Researcher: The target is a nucleotidyltransferase family protein from Oligoflexus.

Target sequence: MAIKISFDAQQLQEFCEEQKVKRLALFGSVLRDDFSPNSDIDVLVEFEEGQTPSLLWWPDMLERLSKIFGGRKVDLVTLKSLNPRLKPIVLAEAVNQYVQKR

Starting nanobody, numbered sequentially along the chain: EVQLVESGGGLVQAGGFLRLSCELRGSISDHDAVAWFRQAPGKEREFVAGMNFWTIYAEFVKGRFTISRDNAKSTVYLQMSSLKPEDTAIYFCARLEGPFSLKFPDAYDYWGRGTQVTVSS

Co-folded model of the target and the binder:
């Protein structure tokens, strides 16, 4: 496995703890050799049950993730938004960067 | 209730340009994302460009299209240039409540009826 980007894992951990993230994984072009300086980051996220980010905070949340990933734009993706055909493909390729203990 | 009305499609020669418009009607929050999708005959609907906090483009766009918004007119645009026959499709405007999963059609709850773009060689 080789993600094509470097980032501060501690900052990602702090973000996930603050935002009640159960699991955060990377998928898409960031895992491939055609990943480029202009590519956005596809981030798969699962929040704790009943814990969704406040709409008032989502711009700050996305901006923090962007800073963590080197200033790149981020498309934050939930499992429910995935097409049933794509869901198993994305889940099989996704590489966890954070998994909540327990 | 939300309604999206596309316009600006038509027939154009390869290398040409078009500007598609999506008029946004109804209760639309500043937090909502708006995107363009397209569907060629026999193919699935595919993401073209979207905006929420940022603008995000499909890889095949390669700088040829630009999404923009005019809040005074409640309108989102897709400026298309360097058009190719492969761009021939019905173009749909869609609204997503909230900022997440911008590229995925299943996230969008309101859709326009579409506007045809035909690019001749």
């Amino acid at each position: 496995m080789a993600i094509k980007i470097s980032f501060d894992a501690q900052q990602l951990q702090e973000f996930c703890e603050e935002q009640k993230v159960k699991r955060l994984a990377l998928f898409g072009s960031v895992l491939r050799d055609d990943f480029s300086p202009n590519s956005d980051i596809d981030v798969l996220v699962e929040f704790e049950e009943g814990q969704t980010p406040s709409l008032l905070w989502w711009p700050d949340m996305l901006e923090r993730l962007s800073k963590i990933f080197g200033g790149r734009k981020v498309d934050l993706v939930t499992l429910k938004s995935l097409n049933p055909r794509l869901k198993p493909i994305v889940l099989a390729e996704a590489v966890n960067q954070y998994v909540q203990k327990r | 209730e939300v309604q999206l009305v596309e316009s600006g499609g038509g027939l154009v020669q390869a290398g040409g340009f078009l500007r598609l418009s999506c008029e946004l009607r109804g209760s639309i929050s500043d937090h909502d994302a708006v995107a363009w999708f397209r569907q060629a005959p026999g193919k699935e609907r595919e993401f073209v460009a979207g905006m929420n906090f940022w603008t995000i483009y499909a890889e095949f766009v390669k700088g040829r299209f630009t999404i923009s918004r005019d809040n005074a007119k409640s309108t989102v645009y897709l400026q298309m240039s360097s058009l190719k026959p492969e761009d021939t499709a019905i173009y749909f405007c869609a609204r997503l409540e909230g900022p997440f999963s911008l590229k995925f059609p299943d996230a969008y709850d309101y859709w326009g009826r579409g506007t045809q773009v035909t690019v001749s060689s």

Modeller: Every structure and outcome here is predicted by computation, and none is measured.

Researcher: The first round makes F104L in the binder's CDR3. What happens?

Modeller: It is predicted to destabilize the complex. Phe104 rests against the target's Phe27, Val77, Leu82 and Leu86, while the leucine variant has no reliable pose. Leucine is hydrophobic too, but probably covers this patch less well than a broad ring. The starting design remains the reference.

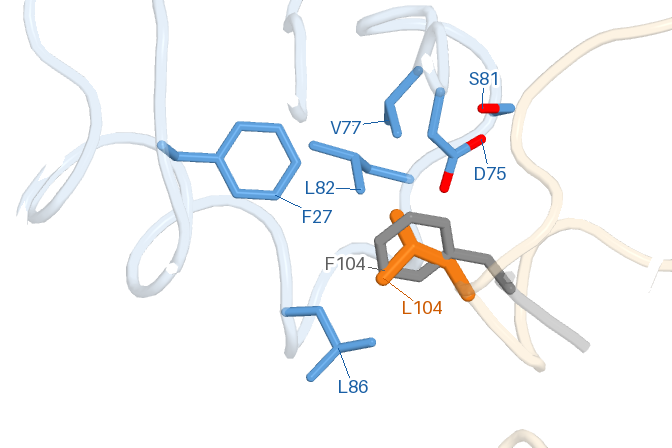
F104L beside target Phe27, Val77, Leu82 and Leu86, with the old side chain gray, the new one orange and target residues blue. In every panel, a dashed line is a polar contact in that particular model; some don't hold up in repeat predictions, and the text doesn't count them.

Researcher: And A107L, further along CDR3?

Modeller: This one is predicted to stabilize the complex, and it becomes the reference. Alanine only grazes the target's Ser81, whereas the longer leucine lies against it. Elsewhere, binder Ile56 gains contact with target Asp40, and binder Glu59 hydrogen-bonds to target Ser29. Binder Phe53 loses target Trp58, and binder Phe100 loses target Met61 and Leu76, so the benefit may reflect a wider resettling.

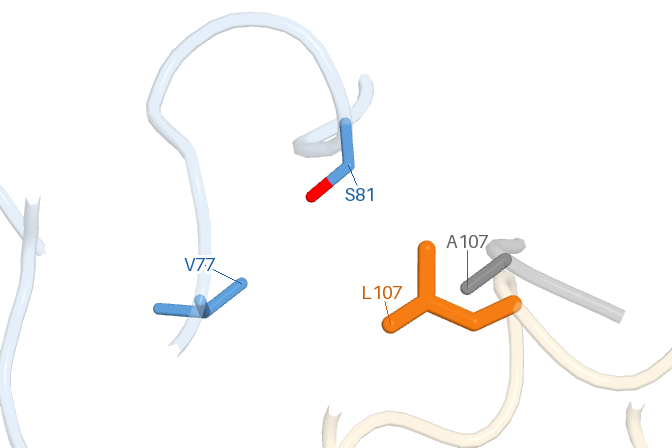
A107L with target Val77 and Ser81.

Researcher: What about T55Y in CDR2?

Modeller: The prediction is a less stable complex. Thr55 hydrogen-bonds to the target's Lys73 through both its backbone and its side chain. Tyrosine keeps only the backbone bond, presumably because its hydroxyl sits too far out.

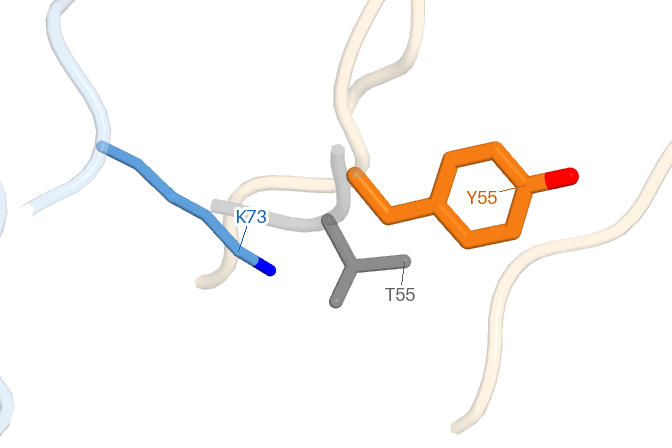
T55Y with target Lys73.

Researcher: How does F104V fare?

Modeller: It is predicted to destabilize the complex severely. In the current reference, Phe104 reaches target Val90 as well as Phe27, Val77, Leu82 and Leu86. With valine, no dependable binding arrangement emerges. Such a short side chain likely leaves much of the hydrophobic patch uncovered.

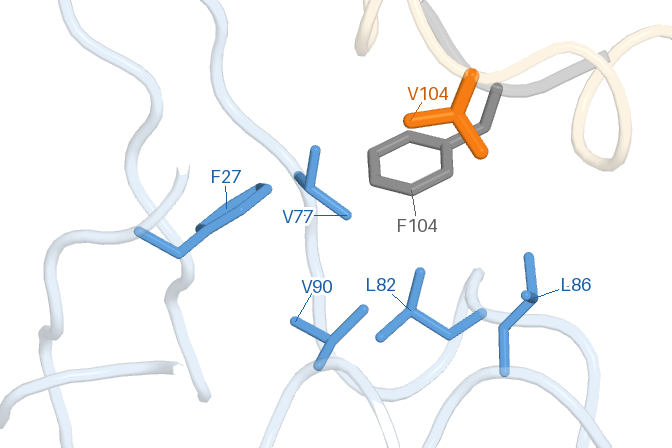
F104V with target Phe27, Val77, Leu82, Leu86 and Val90.

Researcher: Next is S101L, in CDR3.

Modeller: A large destabilization is predicted. Ser101 hydrogen-bonds to Asp75 and sits against Val77, both on a target strand. The leucine variant cannot be placed with confidence. Leucine has no hydroxyl to offer the aspartate, and may be too bulky so near the strand.

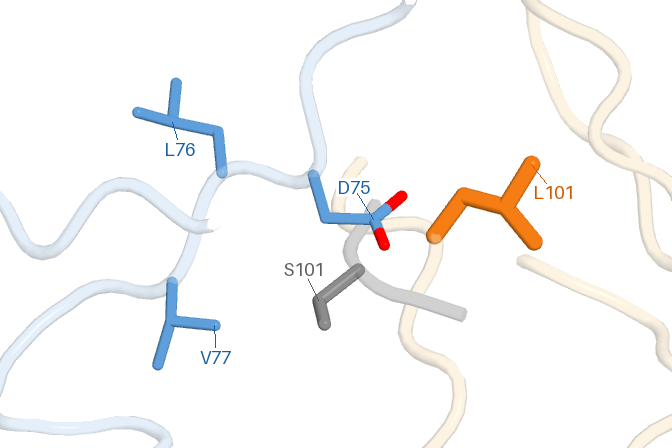
S101L with target Asp75, Leu76 and Val77.

Researcher: What does the neighbouring F100E do?

Modeller: It is predicted to stabilize the complex greatly. Phe100 leans on Leu55 and Trp58 in a target helix. Glutamate gives up Leu55 but still touches Trp58, and adds hydrogen bonds to the backbone and side chain of target Thr78 and to Ser81. Its carboxylate seems to satisfy donors that a phenyl ring cannot use. The reference now carries F100E/A107L.

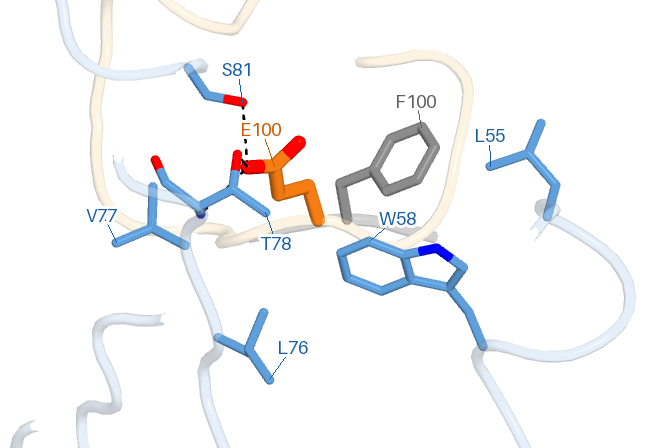
F100E with target Leu55, Trp58, Thr78 and Ser81.

Researcher: Then E100Y, at the same position?

Modeller: Tyrosine is predicted to destabilize the complex sharply. It retains the contact with target Trp58, but the bonds to Thr78 and Ser81 disappear. Binder Ser101 also loses its backbone pairing with target Leu76, and binder Glu59 lets go of target Ser29. One hydroxyl on a rigid ring appears to be a poor substitute for a flexible carboxylate.

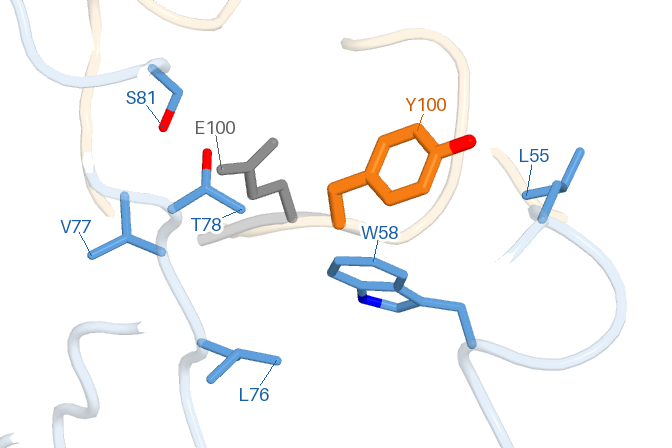
E100Y with target Leu55, Trp58, Thr78 and Ser81.

Researcher: How about L102K in CDR3?

Modeller: The complex is predicted to be much less stable. Leu102 contacts the target through a backbone hydrogen bond to Asp75, and the lysine variant yields no trustworthy pose. Lysine could in principle make the same bond, so the contacts do not explain this result.

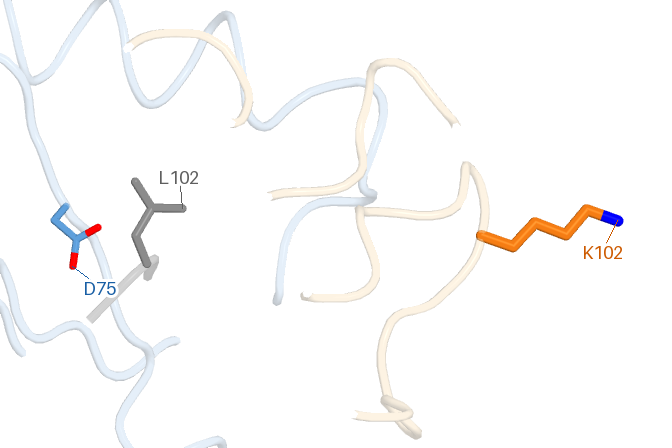
L102K laid onto the earlier design's pose, with target Asp75.

Researcher: And D106P, in the same loop?

Modeller: Proline is predicted to be strongly destabilizing. Asp106 hydrogen-bonds to Asn83 in a target loop. Proline trades that for a contact with target Leu86, and binder Lys103 no longer lies against target Asp42. The missing bond and proline's restricted backbone could both contribute.

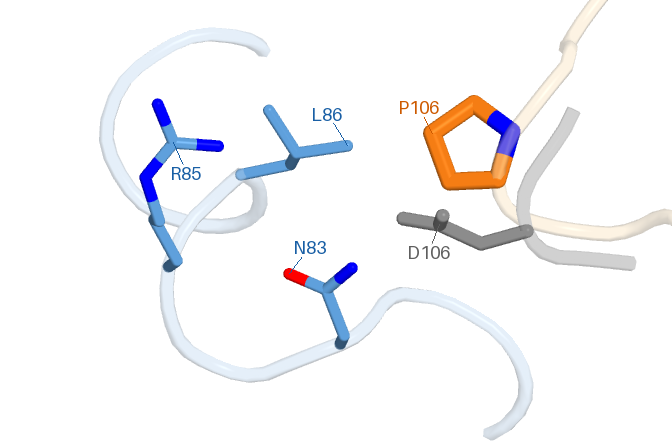
D106P with target Asn83, Arg85 and Leu86.

Researcher: Back in CDR2, what comes of T55W?

Modeller: It is predicted to destabilize the complex heavily. Threonine's two bonds to target Lys73 give way to a design with no convincing pose. Taken with tyrosine, this suggests that a small hydroxyl-bearing side chain suits the position better than a large aromatic one.

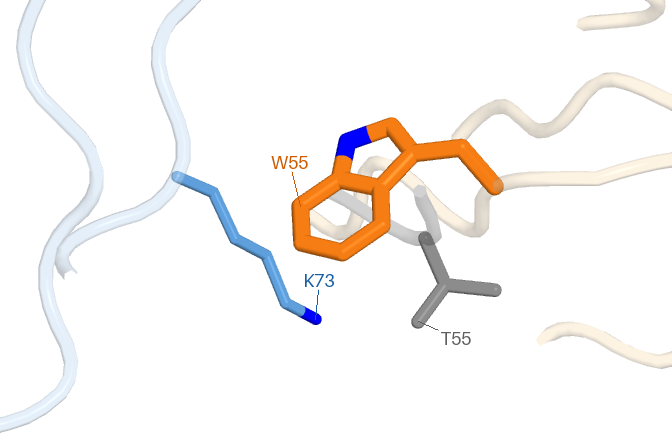
T55W laid onto the earlier design's pose, with target Lys73.

Researcher: What is the outcome for F104R?

Modeller: A steep loss of stability is predicted. Phenylalanine's contacts with target Phe27, Val77, Leu82, Leu86 and Val90 are all nonpolar, and with arginine the binding mode becomes uncertain. Arginine has the length, but would probably bring a charge into a patch with nothing to balance it.

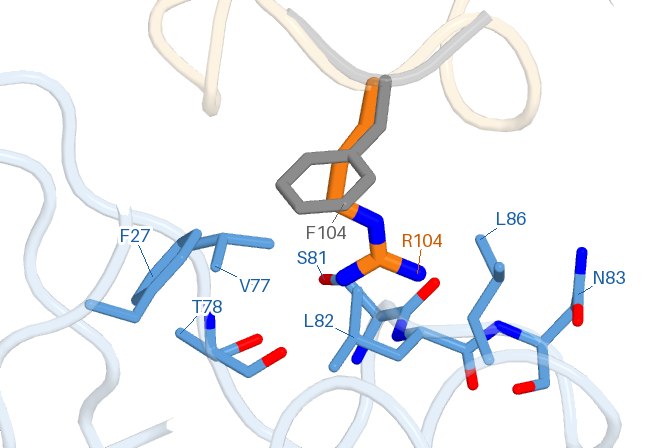
F104R laid onto the earlier design's pose, with target Phe27, Val77, Leu82 and Leu86.

Researcher: Suppose the mutation is S101H.

Modeller: That is predicted to destabilize the complex substantially. Histidine keeps serine's bond to target Asp75, backbone pairing with Leu76 and contact with Val77, and adds a bond to Asp42 and contact with Phe27. Its neighbours shift, though. Binder Lys103 loses its contact with target Asp75, and Phe104 loses target Val77. Binder Asp106 exchanges its bond to target Asn83 for a salt bridge with Arg85 and contact with Leu86. As with leucine, extra bulk may disturb the loop's fit, here despite the added contacts.

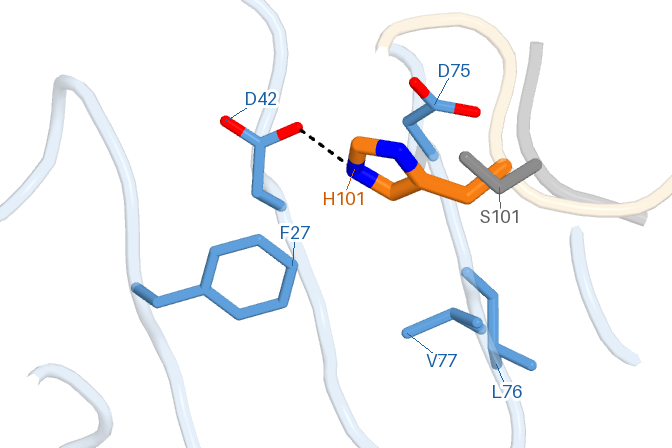
S101H with target Phe27, Asp42, Asp75, Leu76 and Val77.

Researcher: What follows from W54D in CDR2?

Modeller: The predicted result is a far less stable complex. Trp54 spreads over the target's helical Leu62 and Ser66 and its nearby Lys73 and Val74. The aspartate variant has no well-defined pose. A small charged group probably cannot replace the indole's broad surface, even with a lysine close by.

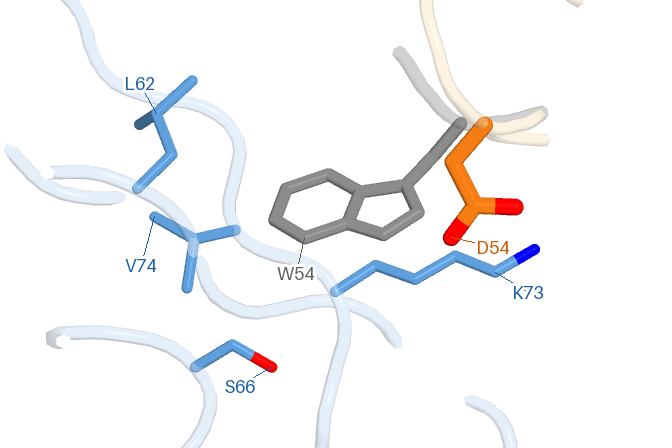
W54D laid onto the earlier design's pose, with target Leu62, Ser66, Lys73 and Val74.

Researcher: And E59H, also in CDR2?

Modeller: It is predicted to destabilize the complex. Glu59 hydrogen-bonds to target Ser29 and Ser39 and touches Asp34, although it sits near the like charge of Asp40. Histidine merely brushes Asp34, and binder Lys103 loses its close contact with target Asp42. The serine bonds seem to be worth more than relief from the repulsion.

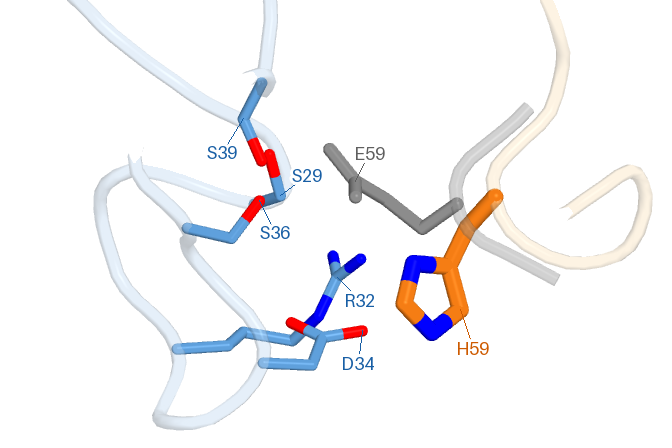
E59H with target Ser29, Arg32, Asp34 and Ser39.

Researcher: Does Y57F in that loop make a difference?

Modeller: Predicted stability is essentially unchanged. Tyrosine and phenylalanine both make only glancing contact with target Asp40, so the hydroxyl appears to contribute little. The reference keeps Tyr57.

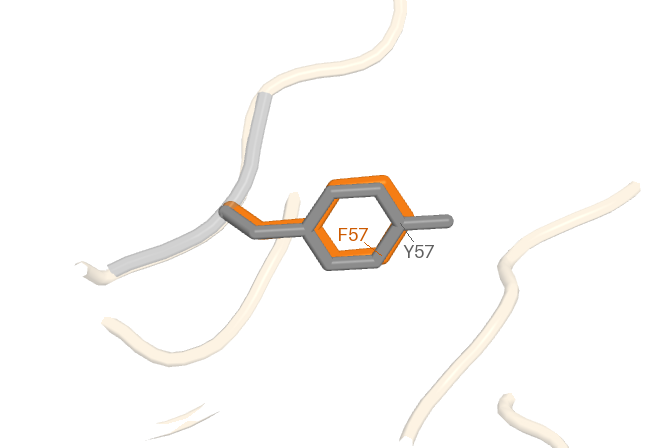
Y57F, with no target residue close enough to be drawn.

Researcher: What about L96Q in CDR3?

Modeller: Glutamine is predicted to stabilize the complex, so L96Q joins the reference. Neither residue touches the target consistently. Binder Glu100 gains close contact with target Thr78, while binder Leu107 loses target Ser81. An indirect effect on the loop's shape is possible, but the contacts leave the reason open.

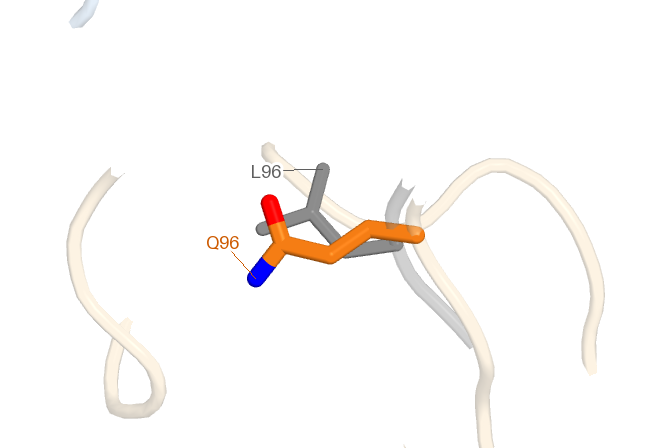
L96Q, with no target residue near enough to be drawn.

Researcher: How does I56V in CDR2 compare?

Modeller: It is predicted to destabilize the complex by a wide margin. Ile56 nestles against target Asp40, Lys73 and Asp75, whereas valine hardly reaches Asp40 and loses the other two. Although those residues are charged, the binder seems to need a close nonpolar fit against them, which is sensitive to a single carbon.

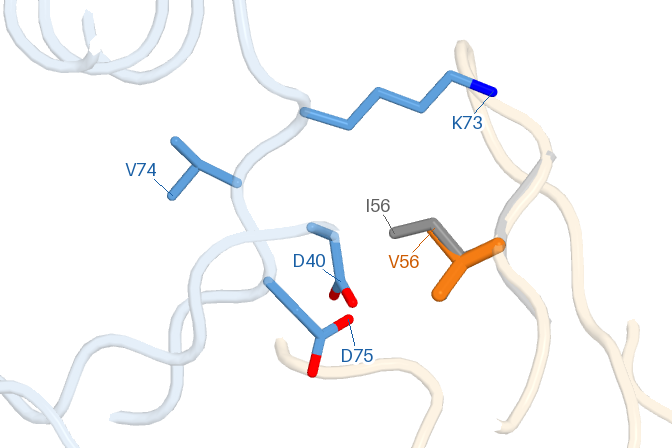
I56V with target Asp40, Lys73, Val74 and Asp75.

Researcher: And K103N in CDR3?

Modeller: A major destabilization is predicted. Lys103 forms salt bridges with target Asp40 and Asp42 and lies against Asp75. The asparagine variant finds no credible pose, probably because it lacks both the reach and the positive charge that this acidic cluster calls for.

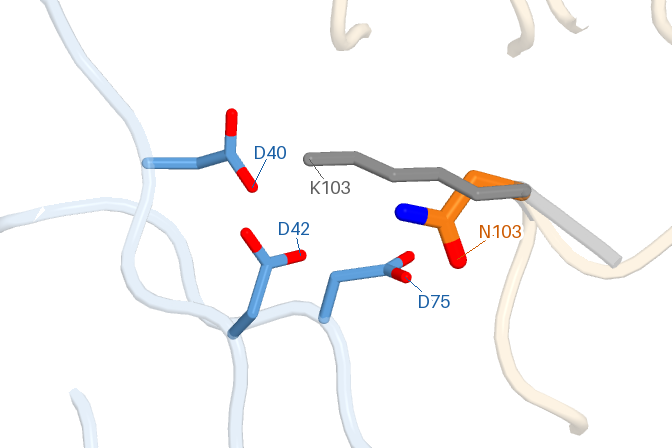
K103N laid onto the earlier design's pose, with target Asp40, Asp42 and Asp75.

Researcher: Which design comes out best overall?

Modeller: The one carrying L96Q/F100E/A107L. It is predicted to form a far more stable complex than the starting nanobody, with a confidently modelled interface.

Final sequence: EVQLVESGGGLVQAGGFLRLSCELRGSISDHDAVAWFRQAPGKEREFVAGMNFWTIYAEFVKGRFTISRDNAKSTVYLQMSSLKPEDTAIYFCARQEGPESLKFPDLYDYWGRGTQVTVSS

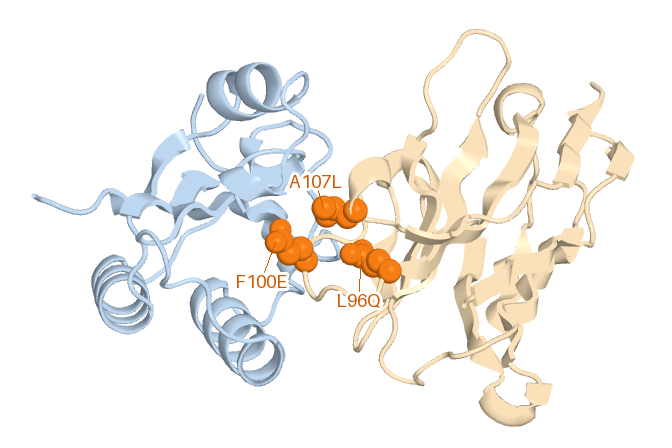
The whole final complex, with the target pale blue, the binder pale orange and side chains that differ from the start as orange spheres.

Researcher: So what does this target want from a binder?

Modeller: The predictions favor a CDR3 that pairs backbone to backbone with target Leu76, using a small serine at binder position 101 that also bonds to Asp75. Around it, they favor glutamate at 100 for target Thr78 and Ser81, lysine at 103 for Asp40 and Asp42, phenylalanine at 104 for the patch of Phe27, Val77, Leu82 and Leu86, and aspartate at 106 for Asn83. Binder Gln96 and Leu107 are preferred too, as is Leu102 over lysine, for less evident reasons.

In CDR2, they favor a broad tryptophan at 54 over target Leu62 and Val74, threonine at 55 for Lys73, a snug isoleucine at 56, and glutamate at 59 for Ser29 and Ser39. Position 57 accepts either tyrosine or phenylalanine.

They argue against shrinking or charging the binder's hydrophobic anchors at 54 and 104, shortening 56, adding bulk at 55 or 101, placing proline at 106, and giving up the charged groups at 59, 100 and 103.